# Binder variants against an ABM domain-containing protein from Actinomycetes

Target sequence: MAPITTIVHFQVPAENVERFLDFWKASFLHVMTVQPGLIGGTIHRGIDEDGPHQFINVARWESARALQDGLRATGRALHHEGVEVAQVFRELGVTVSQDDYTEEVHYSPASDPSLVGA

Starting binder sequence: SKRWMPNPVYAKDENGKRRLVDFTLEADDGEVVTAKDLGVEIKDGKVYQVLPTPRSKILKIFIFMFLGSQ

Computed backbone of the complex, before any changes:
């Protein structure tokens, strides 16, 4: 099964950037980090200071099934905790997109080039 | 991909507790997608996918935002 990278793009009005990040850390981080199929992830803040702030959450999952199971389990956990994500996003003016990718080419600094095939 | 803003709708149940009863998603280009468009029903504040939808990318965003089960 091929790993899946999910990229979630958040558009956040400048006045709400810190409130969004605080909410995201308080609500999602502890739930996502315990999902069995999560390889790892990073939320990134956009560096362009002249417009609406944007974040991307980049997460790697072991498979498409792991992603599906992880999303559903995250939703159930947030619901059980009484976290009203949609209401918070509406109040903060947050919009969201999500795109998923397979890993096509992996690269890193070379440590032993002789082990690379053809 | 388009970005979507959620629009949850709440009402009080018979015990005065606020519960989710409906939603829409609104794209930055003004397109609106409803719970029905996603094959979703809401019962007692809980969300169920009851019909398949060709809008699977939007459904993933919905799961992220609305804490659905099923």
């Amino acid at each position: 099964m091929a790993p899946i990278t999910t990229i979630v793009h958040f558009q956040v009005p400048a006045e709400n950037v810190e409130r969004f990040l605080d909410f995201w850390k308080a609500s999602f981080l502890h739930v996502m980090t315990v999902q069995p199929g999560l390889i790892g992830g990073t939320i990134h803040r956009g560096i362009d200071e002249d417009g609406p702030h944007q974040f991307i959450n980049v997460a790697r999952w072991e498979s498409a099934r792991a992603l599906q199971d992880g999303l559903r389990a995250t939703g159930r956990a947030l619901h059980h905790e009484g976290v009203e994500v949609a209401q918070v996003f509406r109040e903060l003016g947050v919009t969201v997109s999500q795109d998923d990718y397979t890993e096509e080419v992996h690269y890193s600094p070379a440590s032993d080039p002789s082990l690379v095939g053809a | 991909s388009k970005r979507w803003m959620p629009n949850p709708v709440y009402a009080k149940d018979e015990n005065g507790k606020r519960r989710l009863v409906d939603f829409t998603l609104e794209a930055d280009d003004g397109e609106v997608v409803t719970a029905k468009d996603l094959g979703v029903e809401i019962k007692d504040g809980k969300v169920y996918q009851v019909l398949p939808t060709p809008r699977s990318k939007i459904l993933k965003i919905f799961i992220f935002m609305f804490l659905g089960s099923q």

All structures and effects on binding described here are computed predictions, and none has been measured.

## The binder's first strand and chain ends

The first variant is W4R, made in the starting design, which serves as the baseline. The binder's W4 lies in its first strand and shares a backbone hydrogen bond with target V96. The complex bearing W4R is likely far looser than the baseline's, and the change is dropped. No reliable binding arrangement emerges. Arginine could make the same backbone bond, so the contacts do not explain the loss; the aromatic ring may support the binder's own fold.

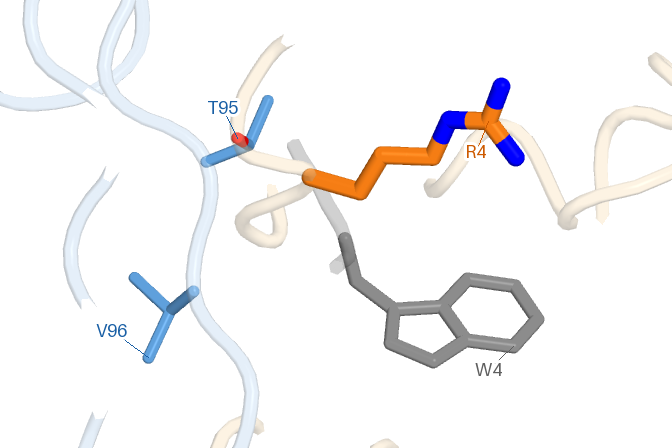
W4R laid onto the baseline pose near target T95 and V96, with the old side chain in gray, the new one in orange and target residues in blue. The close-ups each come from a single predicted structure, whose polar contacts are dashed; the text follows the consensus of the predictions, so the two can differ.

Next come R3D, P6G and P8R together. Binder R3 hydrogen-bonds to target H9 and Q11 and lies along T95 to S97, while the binder's P6 rests against target A86 and F89, and its P8 against A86 and Q87. One would expect this variant to bind much more weakly than the baseline. It cannot be placed with confidence. Shortening a long hydrogen-bond donor and removing rigid rings could each be costly, but their effects cannot be separated.

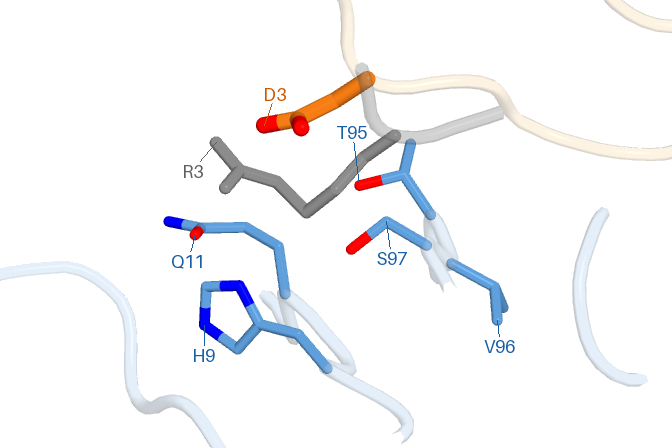
R3D laid onto the baseline pose, with target H9, Q11, T95, V96 and S97.

Q70N shortens the binder's last residue, which only grazes target R72. Introducing it is predicted to leave binding about the same, and the baseline stays. N70 brushes target R76 instead, while binder M65 loses its backbone bond to target A86 and binder L67 leaves target G75 and L78. The tail probably contributes little through this side chain.

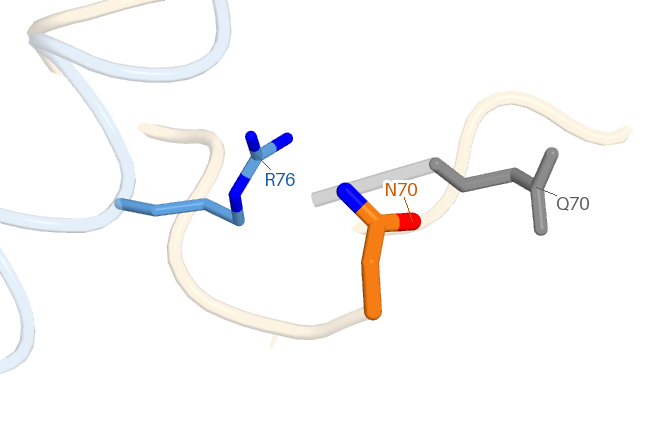
Q70N near target R76, with the old binder laid onto the new pose.

## The binder's helix and the surface around target A86

K2Q, K60L and M65N form the next variant. Binder K2 skims target V96 and S97. In the binder's helix, K60 leans on target L71 and forms a salt bridge with D100, and M65 meets target A86, F89 and V96, with a backbone bond to A86. Our model suggests that this set severely hinders recognition, and it offers no dependable pose. Leucine cannot keep the salt bridge, and asparagine is a poor match for nonpolar neighbors, so either may contribute.

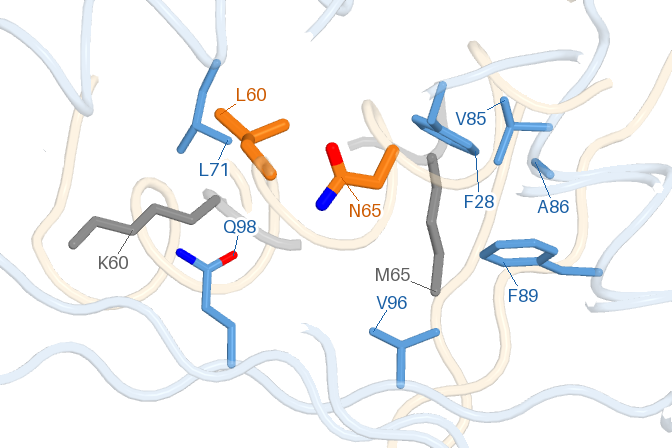
M65N and K60L laid onto the baseline pose, with target F28, L71, V85, A86, F89, V96 and Q98.

P8E replaces the binder proline that sits against target A86 and Q87. In the prediction, it seems to hurt binding, so it is not kept. E8 still meets A86 but loses Q87 and brings a negative charge close to target E84. Other contacts rearrange, and the salt bridge from binder K57 to target D99 disappears. A flexible side chain probably cannot reproduce the fit and backbone restraint of proline.

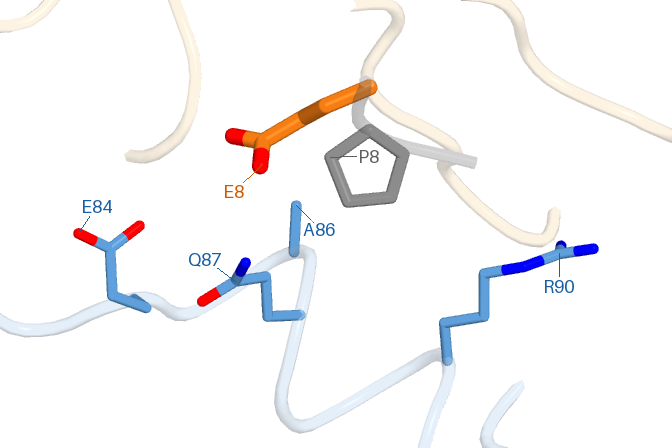
P8E beside target E84, A86, Q87 and R90.

The next variant combines M5Y, I61F and M65K. Binder M5 lies against target R90, G93 and T95, I61 covers V96 to Q98, and M65 contacts A86, F89 and V96. The resulting complex is likely much looser than the baseline's. Its geometry is too uncertain to read. The larger rings may crowd the interface, or lysine may bury a charge among hydrophobic groups.

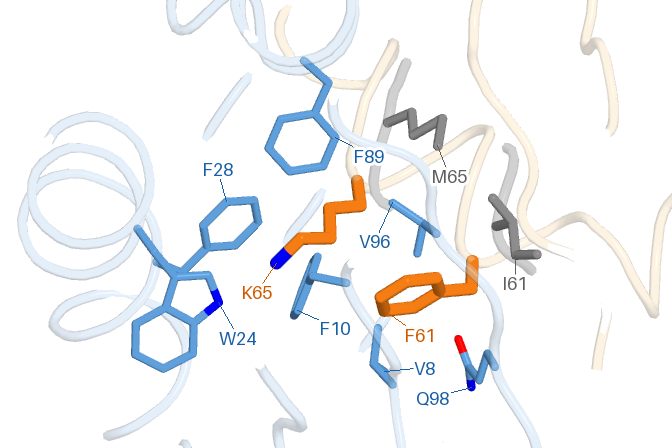
M65K and I61F laid onto the baseline pose, with target V8, F10, W24, F28, F89, V96 and Q98.

P8L, Y10L and Q49H come together. Alongside P8 on target A86 and Q87, binder Y10 hydrogen-bonds to target E84 and lies against E84 and Q87, while binder Q49 just reaches target R72. One would expect this variant to bind far more weakly. The binder shifts, and although L8 retains the proline's partners, neither L10 nor H49 holds a lasting contact. Losing the tyrosine's reach and hydroxyl may matter, as may losing the proline.

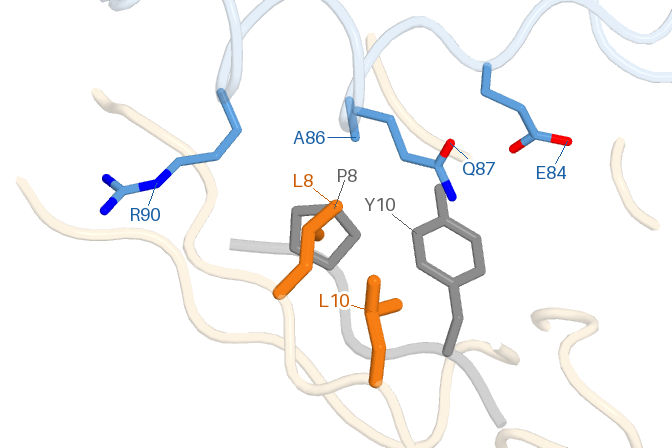
P8L and Y10L with target E84, A86, Q87 and R90.

P8K places a positive charge at the same binder position, next to target A86 and Q87. Introducing it is predicted to lower binding sharply, and no trustworthy pose results. Since lysine fares even worse than glutamate, repulsion from target E84 is unlikely to be the main issue here. The missing proline ring is the simpler explanation.

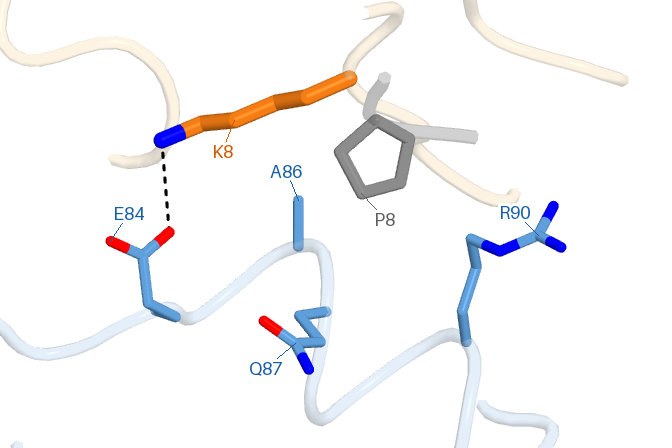
P8K with target E84, A86, Q87 and R90.

## The first strand and the target's R90 to S97 stretch

M5L, E26I and V47A make up the next variant. Binder M5 contacts target R90, G93 and T95, whereas E26 and V47, in other binder strands, have no regular partner on the target. Our model suggests that the set enhances recognition, and all three changes enter the baseline.

L5 stays against R90 and G93, and I26 and A47 remain out of contact. Binder N7 now meets target R90, I61 reaches target V8, and F62 meets target V96. In exchange, the K57 salt bridge, the M65 backbone bond and the contact of I61 with target S97 are lost. The binder may seat itself better through leucine's compact shape or through adjustments within its fold, but no single change can take the credit.

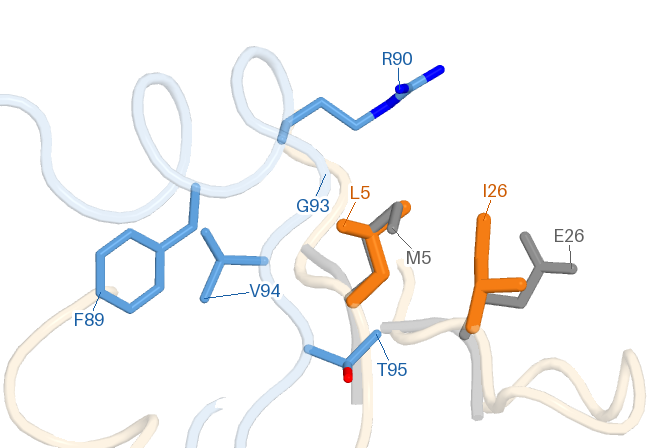
M5L and E26I, with target F89, R90, G93, V94 and T95.

P8A is tested on this new baseline, where the binder's proline touches target A86, Q87 and R90. By prediction, it seems to hurt binding badly, and the complex has no well-defined arrangement. Alanine is small and uncharged, so merely avoiding bulk and charge appears insufficient.

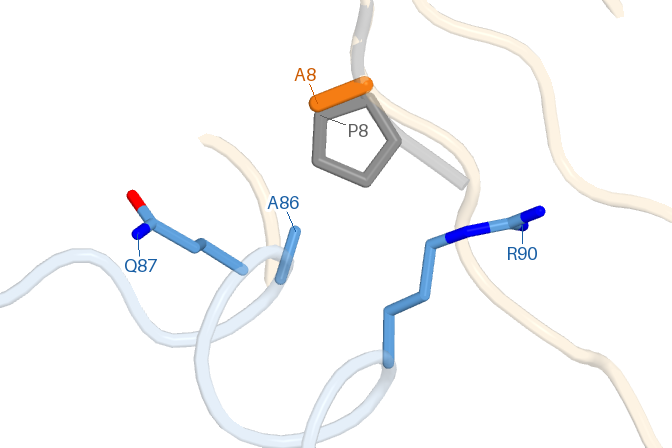
P8A with target A86, Q87 and R90.

R3H, P8V and Y10D follow. Binder R3 hydrogen-bonds to target H9, Q11 and T95, P8 sits on A86, Q87 and R90, and Y10 hydrogen-bonds to E84. The complex with these changes is likely far looser. H3 bonds to target H9, Q11 and S97; the binder's V8 touches A86 and makes a backbone bond to R90; and D10 bonds to Q87. The recently gained contacts of binder N7, I61 and F62 vanish, though others appear. Plentiful hydrogen bonds do not rescue this variant, perhaps because the proline is again missing.

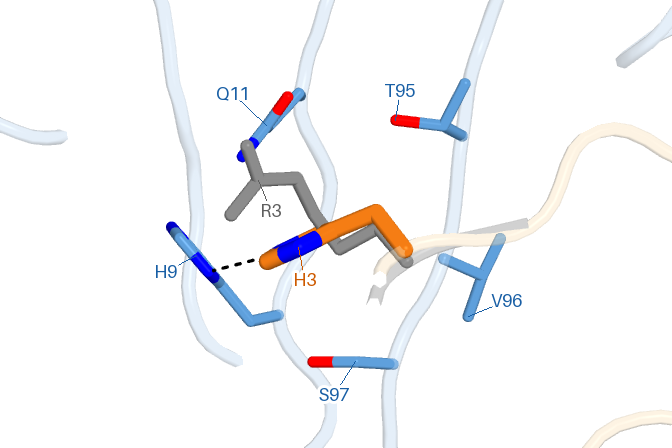
R3H with target H9, Q11, T95, V96 and S97.

## The helix near target L71 and Q98

The next variant carries P6N, I61E and I63L. Binder P6 rests on target A86 and F89. I61 nestles against target V8, V96 and Q98, with a backbone bond to Q98, and I63 only brushes R72. One would expect much weaker binding than with the baseline. No credible pose is found. Polar groups at positions 6 and 61 plausibly suit their largely nonpolar surroundings poorly, though neither change is isolated.

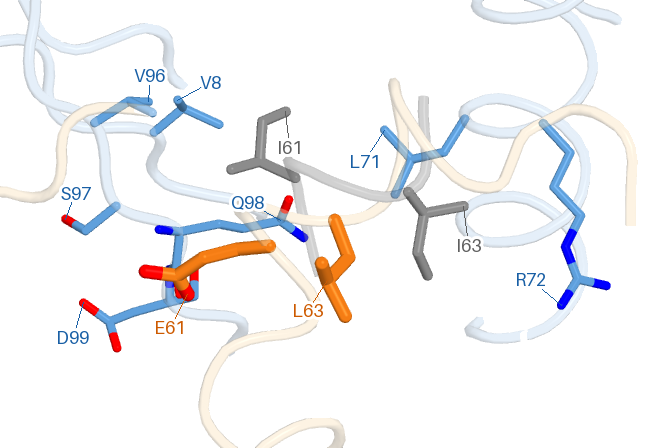
I61E and I63L laid onto the baseline pose, with target V8, L71, R72 and V96 to D99.

I63V, made alone, trims a carbon from the binder side chain that grazes target R72. Introducing it is predicted to raise binding, and it joins M5L, E26I and V47A in the baseline. V63 has no persistent target contact, so the contacts do not explain the gain. The smaller side chain may let the helix settle more comfortably.

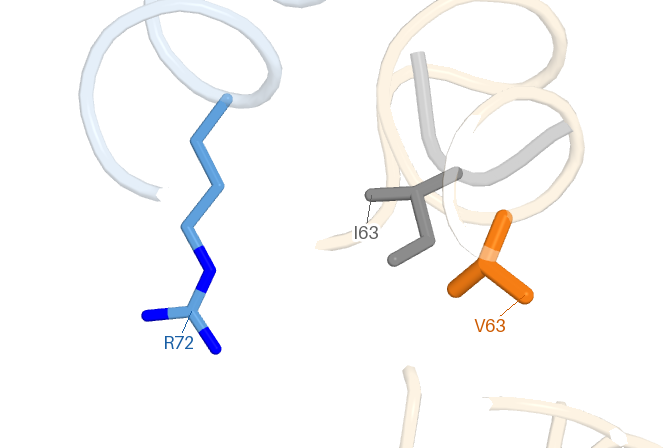
I63V near target R72.

R3V, P6E and F64Y are then combined. Binder R3 now hydrogen-bonds to target Q11 and lies along T95 and V96, P6 remains on A86 and F89, and F64 presses against L71 and R72. Our model suggests that these changes greatly hinder recognition, leaving the binder's placement unresolved. Valine cannot make arginine's side-chain hydrogen bond, and glutamate puts a charge by a hydrophobic patch. Either could be responsible, and the tyrosine's part is unknown.

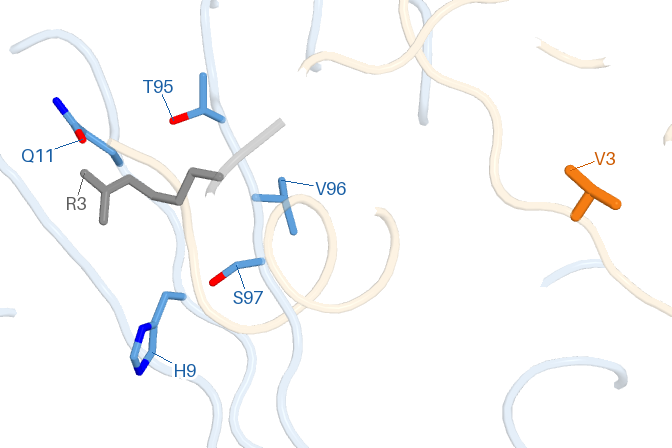
R3V laid onto the baseline pose, with target H9, Q11, T95, V96 and S97.

## Around target E84 and Q87

R18W changes a residue in the binder's second strand that forms a salt bridge with target E84. The computed result is that it seems to hurt binding severely, with no convincing pose. Tryptophan cannot pair with the carboxylate, and its bulk may also be hard to accommodate.

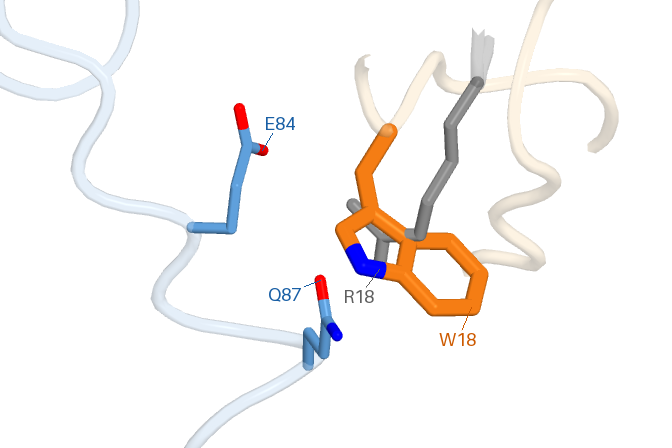
R18W with target E84 and Q87.

P8L is now made on its own, replacing the binder ring that contacts target A86, Q87 and R90. This complex is likely much looser than the baseline's. L8 keeps A86 and Q87 but not R90, while binder P6 loses target F89 and binder I61 loses its backbone bond to target Q98. These wider losses suggest that proline shapes the strand and helps position the rest of the interface.

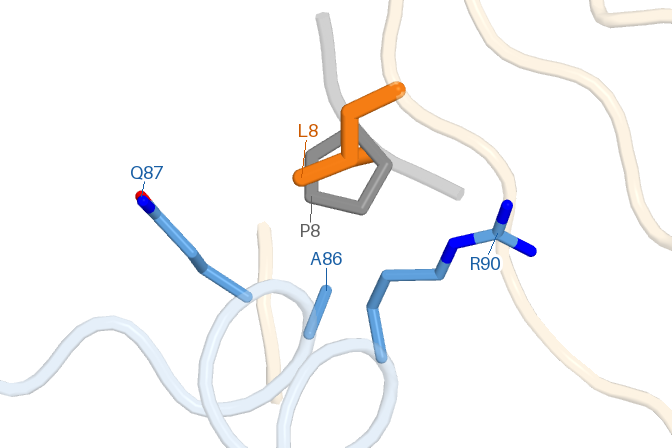
P8L with target A86, Q87 and R90.

## The binder's helix and tail near target T74

G68Q adds a side chain just beyond the binder's helix, where glycine lightly touches target G75 and R76. One would expect this variant to bind far more weakly, and its pose is unreliable. So slight a contact explains little, but there may be no room for a side chain, or the backbone may need a conformation that glycine adopts easily.

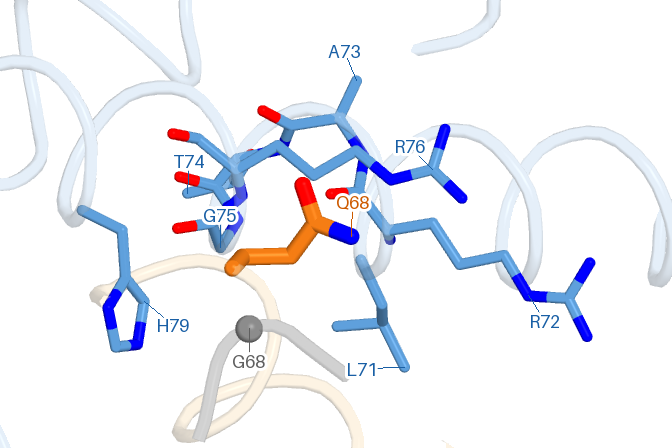
G68Q laid onto the baseline pose, with target L71 to R76 and H79.

K60R, M65H and Q70E are made together. Binder K60 contacts target L71 and pairs with D100, M65 now lies against target F28 and T74, and Q70 skims R76. Introducing these changes is predicted to lower binding greatly, so the baseline stays. R60 preserves the lysine's contacts, H65 trades F28 for L71, and E70 makes no stable contact. Binder Y10 regains a hydrogen bond to target E84. Replacing methionine with a more polar, rigid group is a plausible cause, though it is not tested alone.

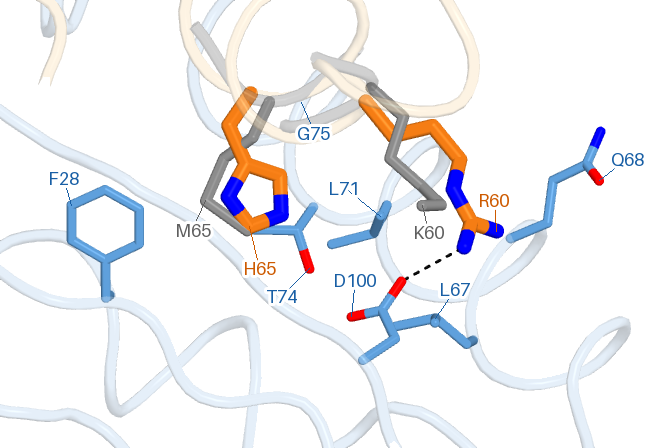
M65H and K60R with target F28, L67, Q68, L71, T74, G75 and D100.

## What this target wants from a binder

The best design overall carries M5L, E26I, V47A and I63V. It is predicted to bind far better than the starting design, with a confidently modelled interface.

Final binder sequence: SKRWLPNPVYAKDENGKRRLVDFTLIADDGEVVTAKDLGVEIKDGKAYQVLPTPRSKILKIFVFMFLGSQ

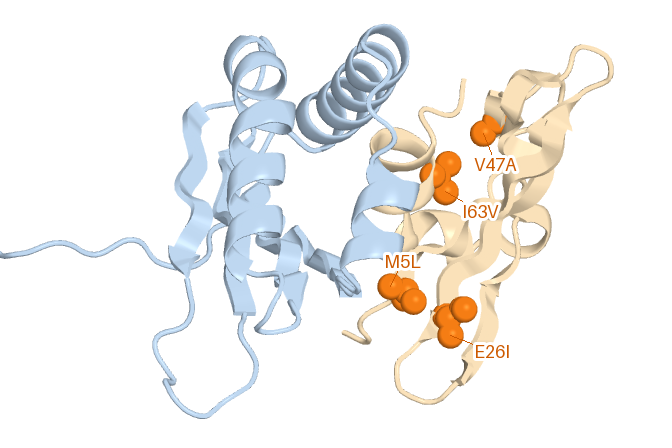
The final complex, with the target in pale blue, the binder in pale orange and side chains that differ from the start as orange spheres.

The predictions favor a binder strand that pairs with target V96 through the backbone of W4, with L5 against target G93 and T95 and prolines at 6 and 8 over the target helix from A86 to R90. Proline at 8 has the strongest support, since glutamate, lysine, alanine and leucine each lower predicted binding on their own.

They also favor a hydrophobic face on the binder's helix: I61 against target V8 and Q98, F62 on V96, F64 on L71 and R72, M65 on F28 and T74, and F66 among V85, A86, F89 and V96. Around it, polar binder residues find matching partners, with S1 at target D99, R3 at Q11, R18 at E84 and K60 at D100, while Y10 lies on E84 and Q87. Of these, only R18 is tested alone. Valine is preferred over isoleucine at binder position 63.

The predictions argue against replacing the binder's W4, P8, R18 or G68. They also caution against polar or charged side chains at binder positions 6, 61 and 65, although that evidence comes only from combined changes.